# Mutating a nanobody against a putative tail protein

The target is a putative tail protein from unclassified Caudoviricetes.

Target sequence: MKSKTITLPQPMMIDGKEQAEITINEPNIAAMQGLEMSGIIRGDITQLMILIPKITEISSADLNKISFANMAALSLGVTGFLG

Starting nanobody, numbered sequentially: QVQLVESGGGSVQAGGSLRLSCAASGQTSSIGLMGWFRQAPGKEREGVAALLTRTGITYYADSVKGRFTVSLDNAKNTVYLQMNSLKPEDTALYYCAAQVIERPGKTQQRIPLYWGQGTQVTVSA

This is the structural model for those sequences.
């Protein structure tokens, strides 16, 4: 299984600890269930909010607090697996 | 290896406009994200705007929406930040940042984030 570790532009809280590095796992078919590859590639926020907790250490609760800059970095990291 | 050089900063009166440029050089074909950040004295660095280079999707901080526009000239590998209706609160050192897309055969990778040296923007009342 492929993964990548990205450096976030801004540190964020993950399970009560501040960190700036996030590991993103390559999505499998189960993680993509109910999602569209084209939507993820376009950066659809609703779909990214569903996918990211399934393939990273970021919980849905922590993801709800994310800065736009960090979301952009996560979006880039995720779509790099799909292209 | 990517190098980023910001330009276009300066002093302007409130209500004025400035356009910042960030020219990328080096292995620029691998850049997937370019963004602008700023840091005022005594404050944390904050994101201002970002652009996904392949799709053109843009993101903005709430404090700059409607006033700032980020854009990309692919031929020049240059991202711009058009800043209109400037306020004294926009005074900061503005940094460009870039993140690459890598598609290697490796199972695990670390993806670096590159920063420029910054350009000063000063908005007087």
């Amino acid at each position: 299984m492929k993964s990548k570790t990205i450096t976030l532009p801004q540190p964020m809280m993950i399970d009560g600890k501040e960190q700036a590095e996030i590991t993103i796992n390559e999505p499998n078919i189960a993680a993509m269930q109910g999602l569209e590859m084209s939507g993820i590639i376009r950066g659809d926020i609703t779909q990214l909010m569903i996918l990211i907790p399934k393939i990273t250490e970021i919980s849905s609760a922590d993801l709800n607090k994310i800065s736009f800059a960090n979301m952009a970095a996560l979006s880039l990291g995720v779509t790099g697996f799909l292209g | 290896q990517v190098q980023l050089v910001e330009s276009g900063g300066g002093s302007v009166q409130a209500g004025g406009s400035l356009r910042l440029s960030c020219a990328a050089s080096g292995q620029t074909s691998s850049i997937g994200l370019m963004g602008w950040f700023r840091q005022a004295p005594g404050k944390e660095r904050e994101g201002v705007a970002a652009l996904l280079t392949r799709t053109g999707i843009t993101y903005y901080a709430d404090s700059v929406k409607g006033r700032f526009t980020v854009s990309l000239d692919n031929a020049k590998n240059t991202v711009y930040l058009q800043m209109n209706s400037l306020k004294p609160e926009d005074t900061a050192l503005y940094y460009c940042a870039a993140q690459v897309i890598e598609r290697p055969g490796k199972t695990q990778q670390r993806i670096p984030l590159y920063w420029g040296q910054g350009t000063q923007v000063t908005v007087s009342a």

All structures and outcomes here are computed predictions, not measurements.

## Candidate 1

Problem: Binder A50 grazes target F68 and A72, and binder Q108 grazes target S3. Does A50Q/Q108H improve predicted binding?

Solution: Yes, and this candidate becomes the parent for further mutations. Q50 packs against target A69, and binder L52 gains contact with target L76. H108 lies along target S3, K4 and T5, hydrogen-bonding to S3 and T5. Its polar ring plausibly suits this hydroxyl-bearing strand, though either mutation could be responsible.

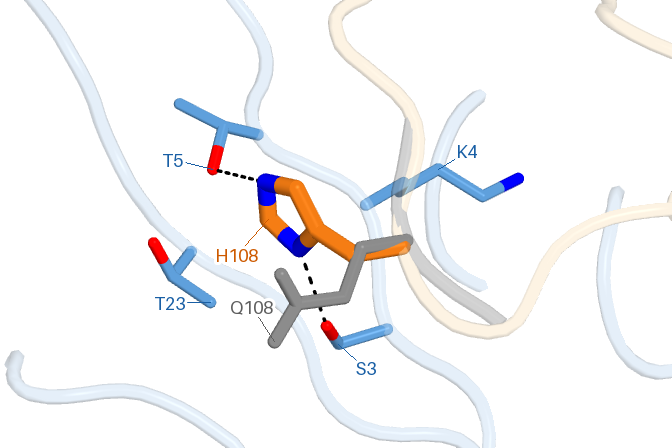
Q108H beside target S3, K4 and T5, with the old side chain gray, the new one orange and target residues blue. Throughout, dashed lines are the polar contacts of just the one model drawn; some don't hold up in repeat predictions, and the text doesn't count them.

## Candidate 2

Problem: Binder T55 brushes target I41, while binder L113 rests on target T7 and P9. If only improvements qualify, does T55R/L113R?

Solution: It doesn't; predicted binding falls sharply. No reliable pose emerges. Charged arginine may suit leucine's packing site poorly, but the mutations are not tested separately.

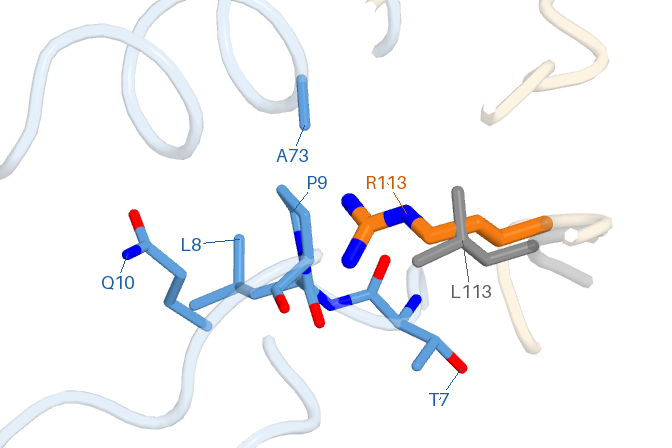
L113R laid onto the parent's pose, near target T7, P9 and Q10.

## Candidate 3

Problem: L113G removes the side chain lying against target T7 and P9. Is predicted binding better or worse than the parent's?

Solution: Far worse. The model cannot place the binder with confidence. This lone mutation shows that L113 matters, probably through nonpolar packing, although glycine may also loosen the backbone.

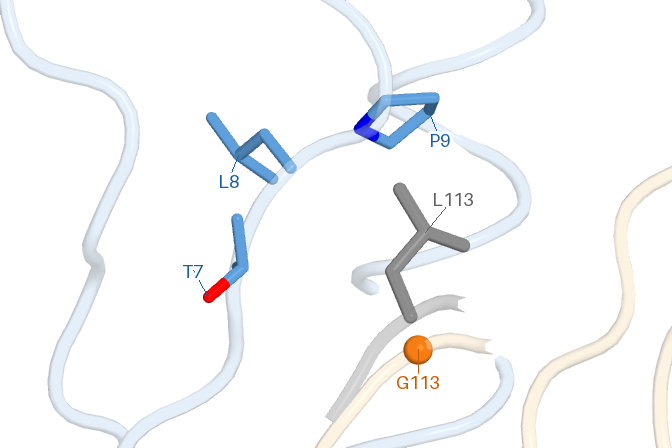
L113G beside target T7, L8 and P9.

## Candidate 4

Problem: Binder Y59 contacts target F68 and A72, and binder L113 contacts target T7 and P9. Would Y59V/L113N be preferred over the parent?

Solution: No, the parent is predicted to bind far better. The pose is again uncertain. Losing leucine is the likely common cause, though the smaller V59 may contribute.

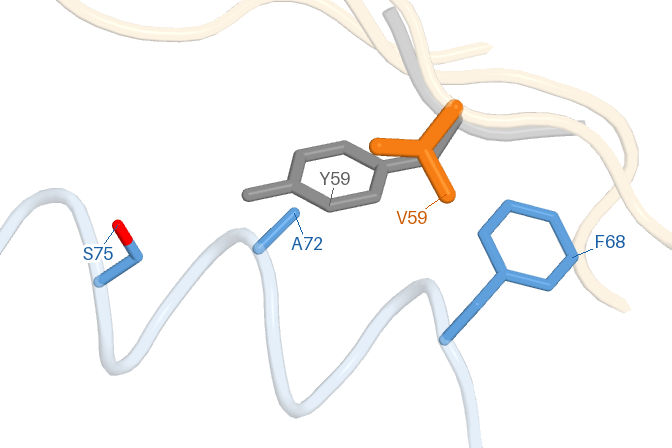
Y59V laid onto the parent's pose, near target F68, A72 and S75.

## Candidate 5

Problem: Binder G105 has no lasting target contact, while binder Q109 pairs its backbone with target S3 and T5. Does G105S/Q109T make the modelled binder stick better?

Solution: Yes, predicted binding improves, making this the parent. S105 also lacks lasting contact. T109 keeps the pairing and packs against target K4, while binder I111 loses that contact and binder R110 loses its salt bridge to target E21. Threonine's preference for strands may help, but so might serine's effect on the loop.

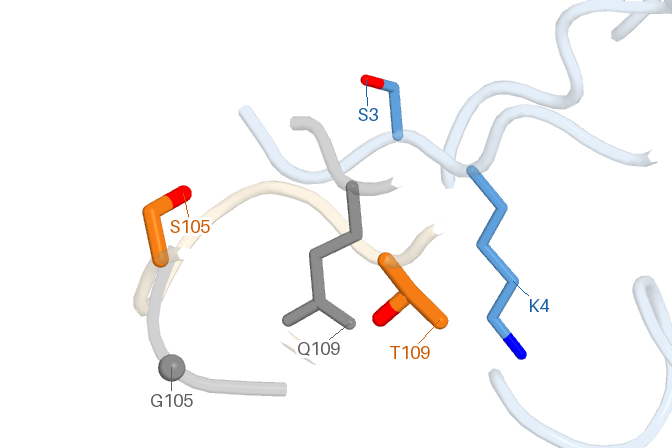
G105S/Q109T with target S3 and K4.

## Candidate 6

Problem: Y59F removes the hydroxyl from the ring touching target F68 and A72. Does it qualify as an improvement?

Solution: It doesn't; predicted binding is essentially flat, so Y59 stays. F59 keeps target A72 but loses F68, and binder H108 gains packing against target S3. The hydroxyl appears dispensable.

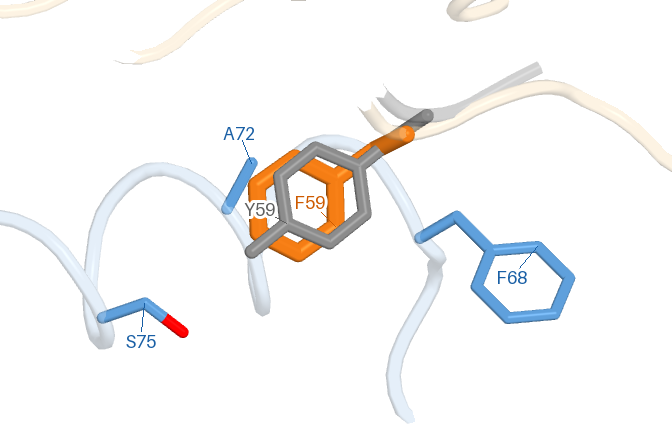
Y59F beside target F68, A72 and S75.

## Candidate 7

Problem: Binder I57 skims target R42, and binder Y59 rests on target F68 and A72. Does I57W/Y59F leave predicted binding better or worse?

Solution: Neither; it looks about equal, and the parent stays. W57 reaches target G43, while F59 holds both of tyrosine's partners. Extra bulk at binder position 57 seems to add little.

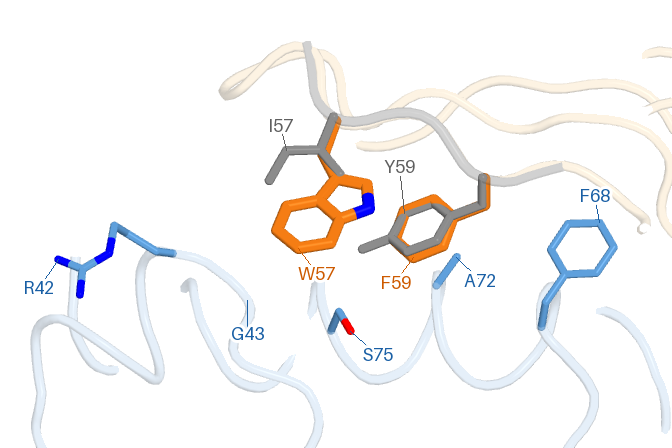
I57W/Y59F with target R42, G43, F68 and A72.

## Candidate 8

Problem: Binder K106 brushes target K2, and binder T107 pairs with the backbone of target S3. Would K106R/T107R be preferred over the parent?

Solution: No; neither is predicted to bind better. R106 still only brushes target K2. R107 keeps the pairing and adds packing and a hydrogen bond to the backbone of target M1. Contacts with a potentially mobile chain end may be worth little.

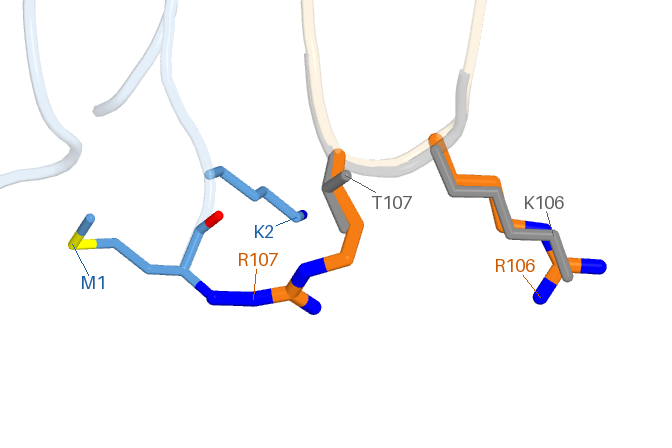
K106R/T107R beside target M1 and K2.

## Candidate 9

Problem: Binder T109 pairs with target S3 and T5 and leans on target K4. Does T109E strengthen predicted binding?

Solution: No, predicted binding worsens. E109 keeps the pairing but loses the packing, and forms no salt bridge with target K4. Binder Q99 shifts its hydrogen bond from target T7 to A73, and binder H108 loses one to the backbone of target S3. Glutamate may unsettle the fit along the strand.

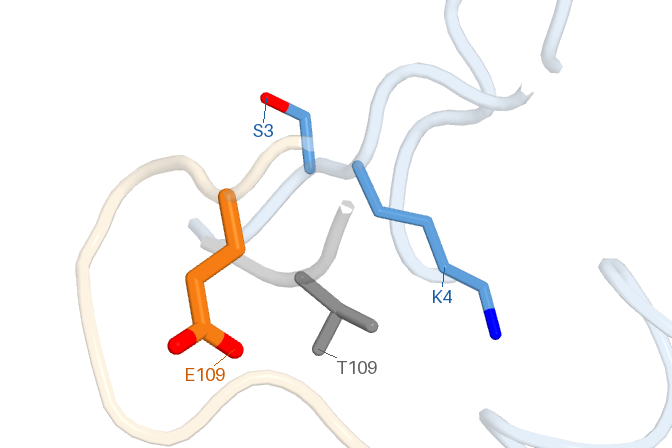
T109E beside target S3 and K4.

## Candidate 10

Problem: Binder T107 pairs with target S3. Binder I111 pairs with target T5 and T7 and packs against target I6. With a budget only for improvements, does T107S/I111V qualify?

Solution: It doesn't; predicted binding goes down. V111 retains those contacts, but S107 loses its backbone bond and binder L33 loses target A73. Serine favors strands less than threonine does, so the pairing may fray, although the smaller valine could also matter.

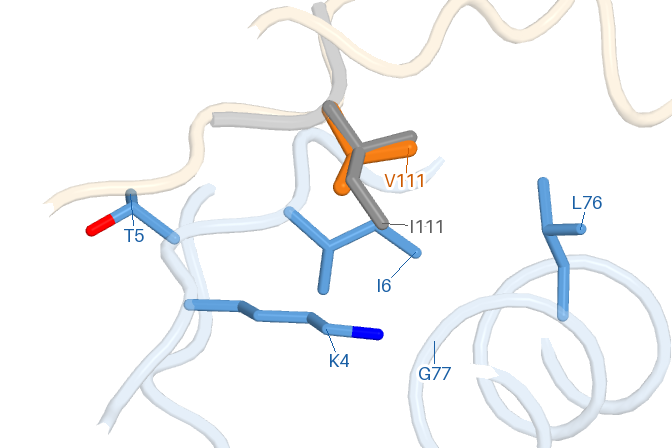
I111V near target T5, I6 and L76.

## Candidate 11

Problem: Binder G32 scarcely reaches target L76, which binder L52 packs against. Is predicted binding better or worse with G32M/L52W?

Solution: Worse. Both new side chains contact target L76, and W52 adds target A72. Binder Q50 gains target F68, but binder L33 and Y59 lose target A73 and A72, respectively. The added bulk may displace useful packing on the helix.

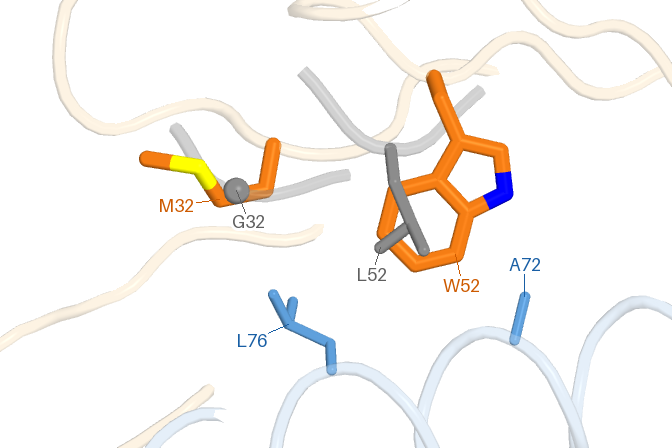
G32M/L52W beside target A72 and L76.

## Candidate 12

Problem: Binder R54 has no persistent target contact. Binder Q99 hydrogen-bonds to the backbone of target T7 and touches target L76. Would R54W/Q99V be preferred?

Solution: No, the parent is expected to bind far better. No dependable pose is found. Valine's side chain cannot hydrogen-bond, a plausible cause, though W54 may share the blame.

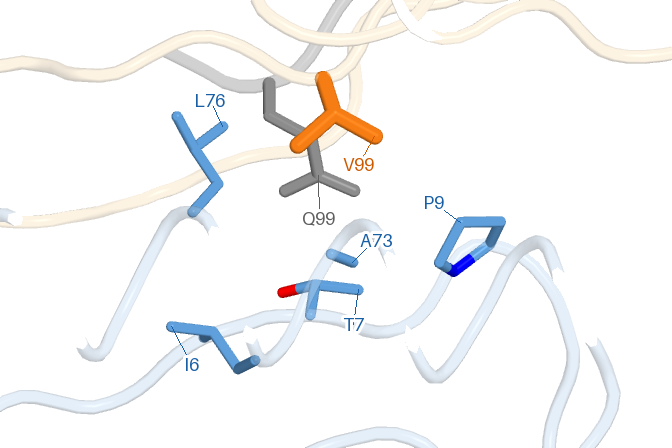
Q99V near target T7, A73 and L76.

## Candidate 13

Problem: Binder Q99 bonds to target T7 and touches target L76. Binder T109 pairs with the target strand and contacts its K4. Does Q99N/T109Q improve predicted binding?

Solution: Yes, and it becomes the parent. N99 keeps the hydrogen bond but gives up target L76. The restored Q109 keeps the pairing, packs against target M1 and K4, and hydrogen-bonds to K4. Binder I57 and H108 gain packing on target R42 and S3, respectively. Since candidate 5 improves while removing Q109, glutamine's value may depend on its neighbors, or N99 may supply the gain.

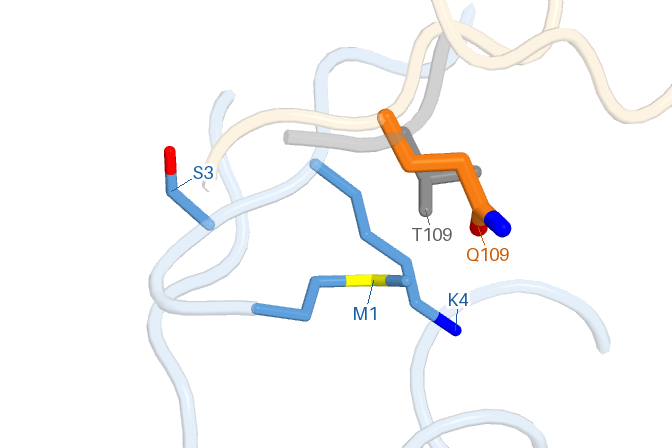
T109Q beside target M1, S3 and K4.

## Candidate 14

Problem: Binder I101 lightly touches target L76. Does I101E qualify as an improvement?

Solution: It qualifies; predicted binding rises, and the mutation is kept. E101 still only grazes target L76, while binder I111 regains packing against target K4. The contacts do not clearly explain the gain.

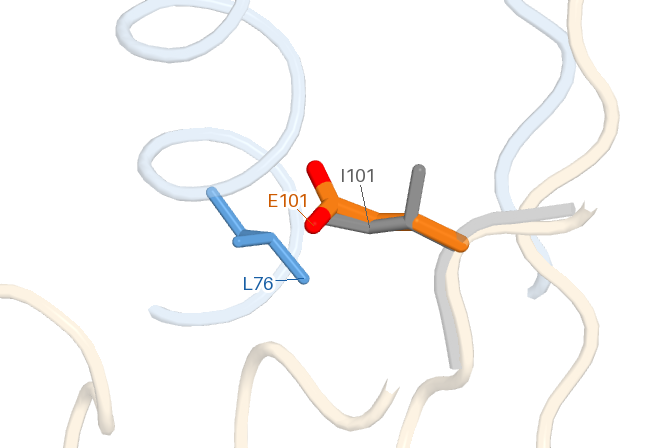
I101E beside target L76.

## Candidate 15

Problem: Binder R54 skims target L76, and binder R110 skims target T5 and E21. Does R54I/R110K leave predicted binding better or worse?

Solution: Neither; it is about level, so the parent stays. I54 has no lasting contact, and K110 only brushes target T5. Both side chains appear peripheral.

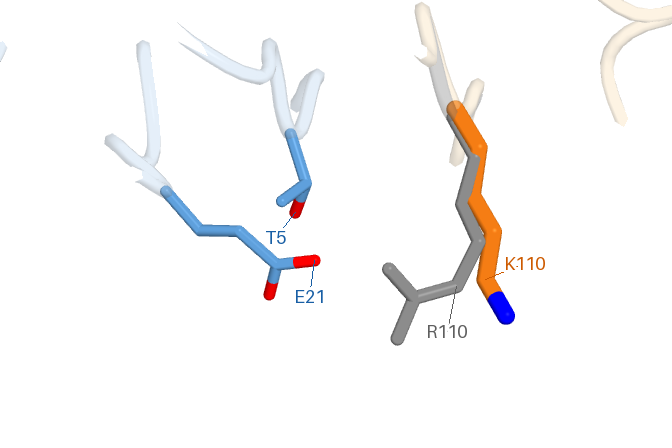
R110K beside target T5 and E21.

## Candidate 16

Problem: Binder R54 grazes target L76. Binder I111 packs against target K4 and I6 and pairs with target T5 and T7. Would R54K/I111Y be preferred over the parent?

Solution: No, the parent's predicted binding is far better. K54 loses its faint contact, while Y111 keeps isoleucine's contacts and adds target L76, so contacts alone do not explain the drop. Because binder position 54 tolerates isoleucine, crowding by tyrosine seems the likelier cause, though it is not isolated.

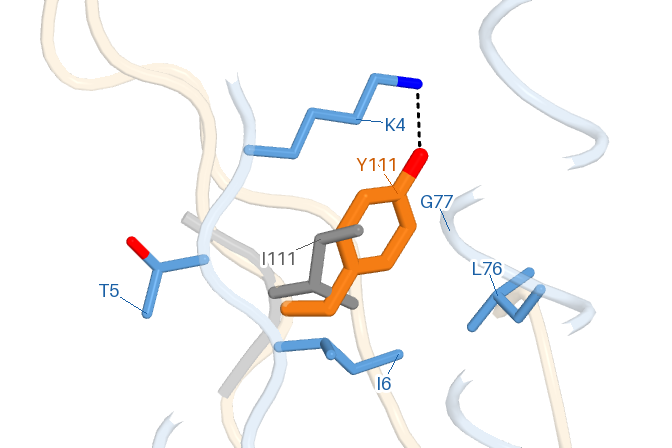
I111Y near target K4, I6 and L76.

## What the target wants

Candidate 14 is the best design and is predicted to bind far better than the start. It carries A50Q/Q99N/I101E/G105S/Q108H.

Final sequence: QVQLVESGGGSVQAGGSLRLSCAASGQTSSIGLMGWFRQAPGKEREGVAQLLTRTGITYYADSVKGRFTVSLDNAKNTVYLQMNSLKPEDTALYYCAANVEERPSKTHQRIPLYWGQGTQVTVSA

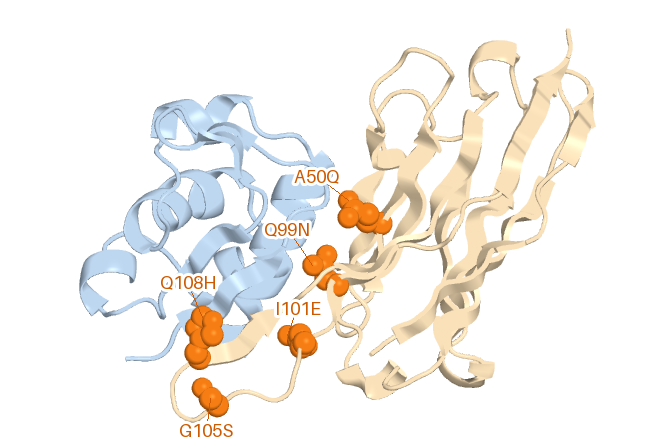
The final complex, with the target pale blue, the binder pale orange and side chains that differ from the start as orange spheres.

The predictions favor a CDR3 loop whose backbone pairs with target S3, T5 and T7 through binder T107, Q109 and I111. Around that pairing, they favor a polar ring at binder position 108, an amide at 99 to bond with target T7, and leucine at 113 against target T7 and P9. Binder E101 also helps, for unclear reasons.

On the target's helical face, from F68 to L76, the favored design packs with moderately sized binder L33, Q50 and L52, framework F37 and A61, and an aromatic ring at 59.

The predictions argue against replacing binder L113 or placing glutamate at 109. Less certainly, since these mutations come in pairs, they disfavor valine at 99, serine at 107, resizing I111, and added bulk at 32 and 52. More contacts do not by themselves mean better predicted binding.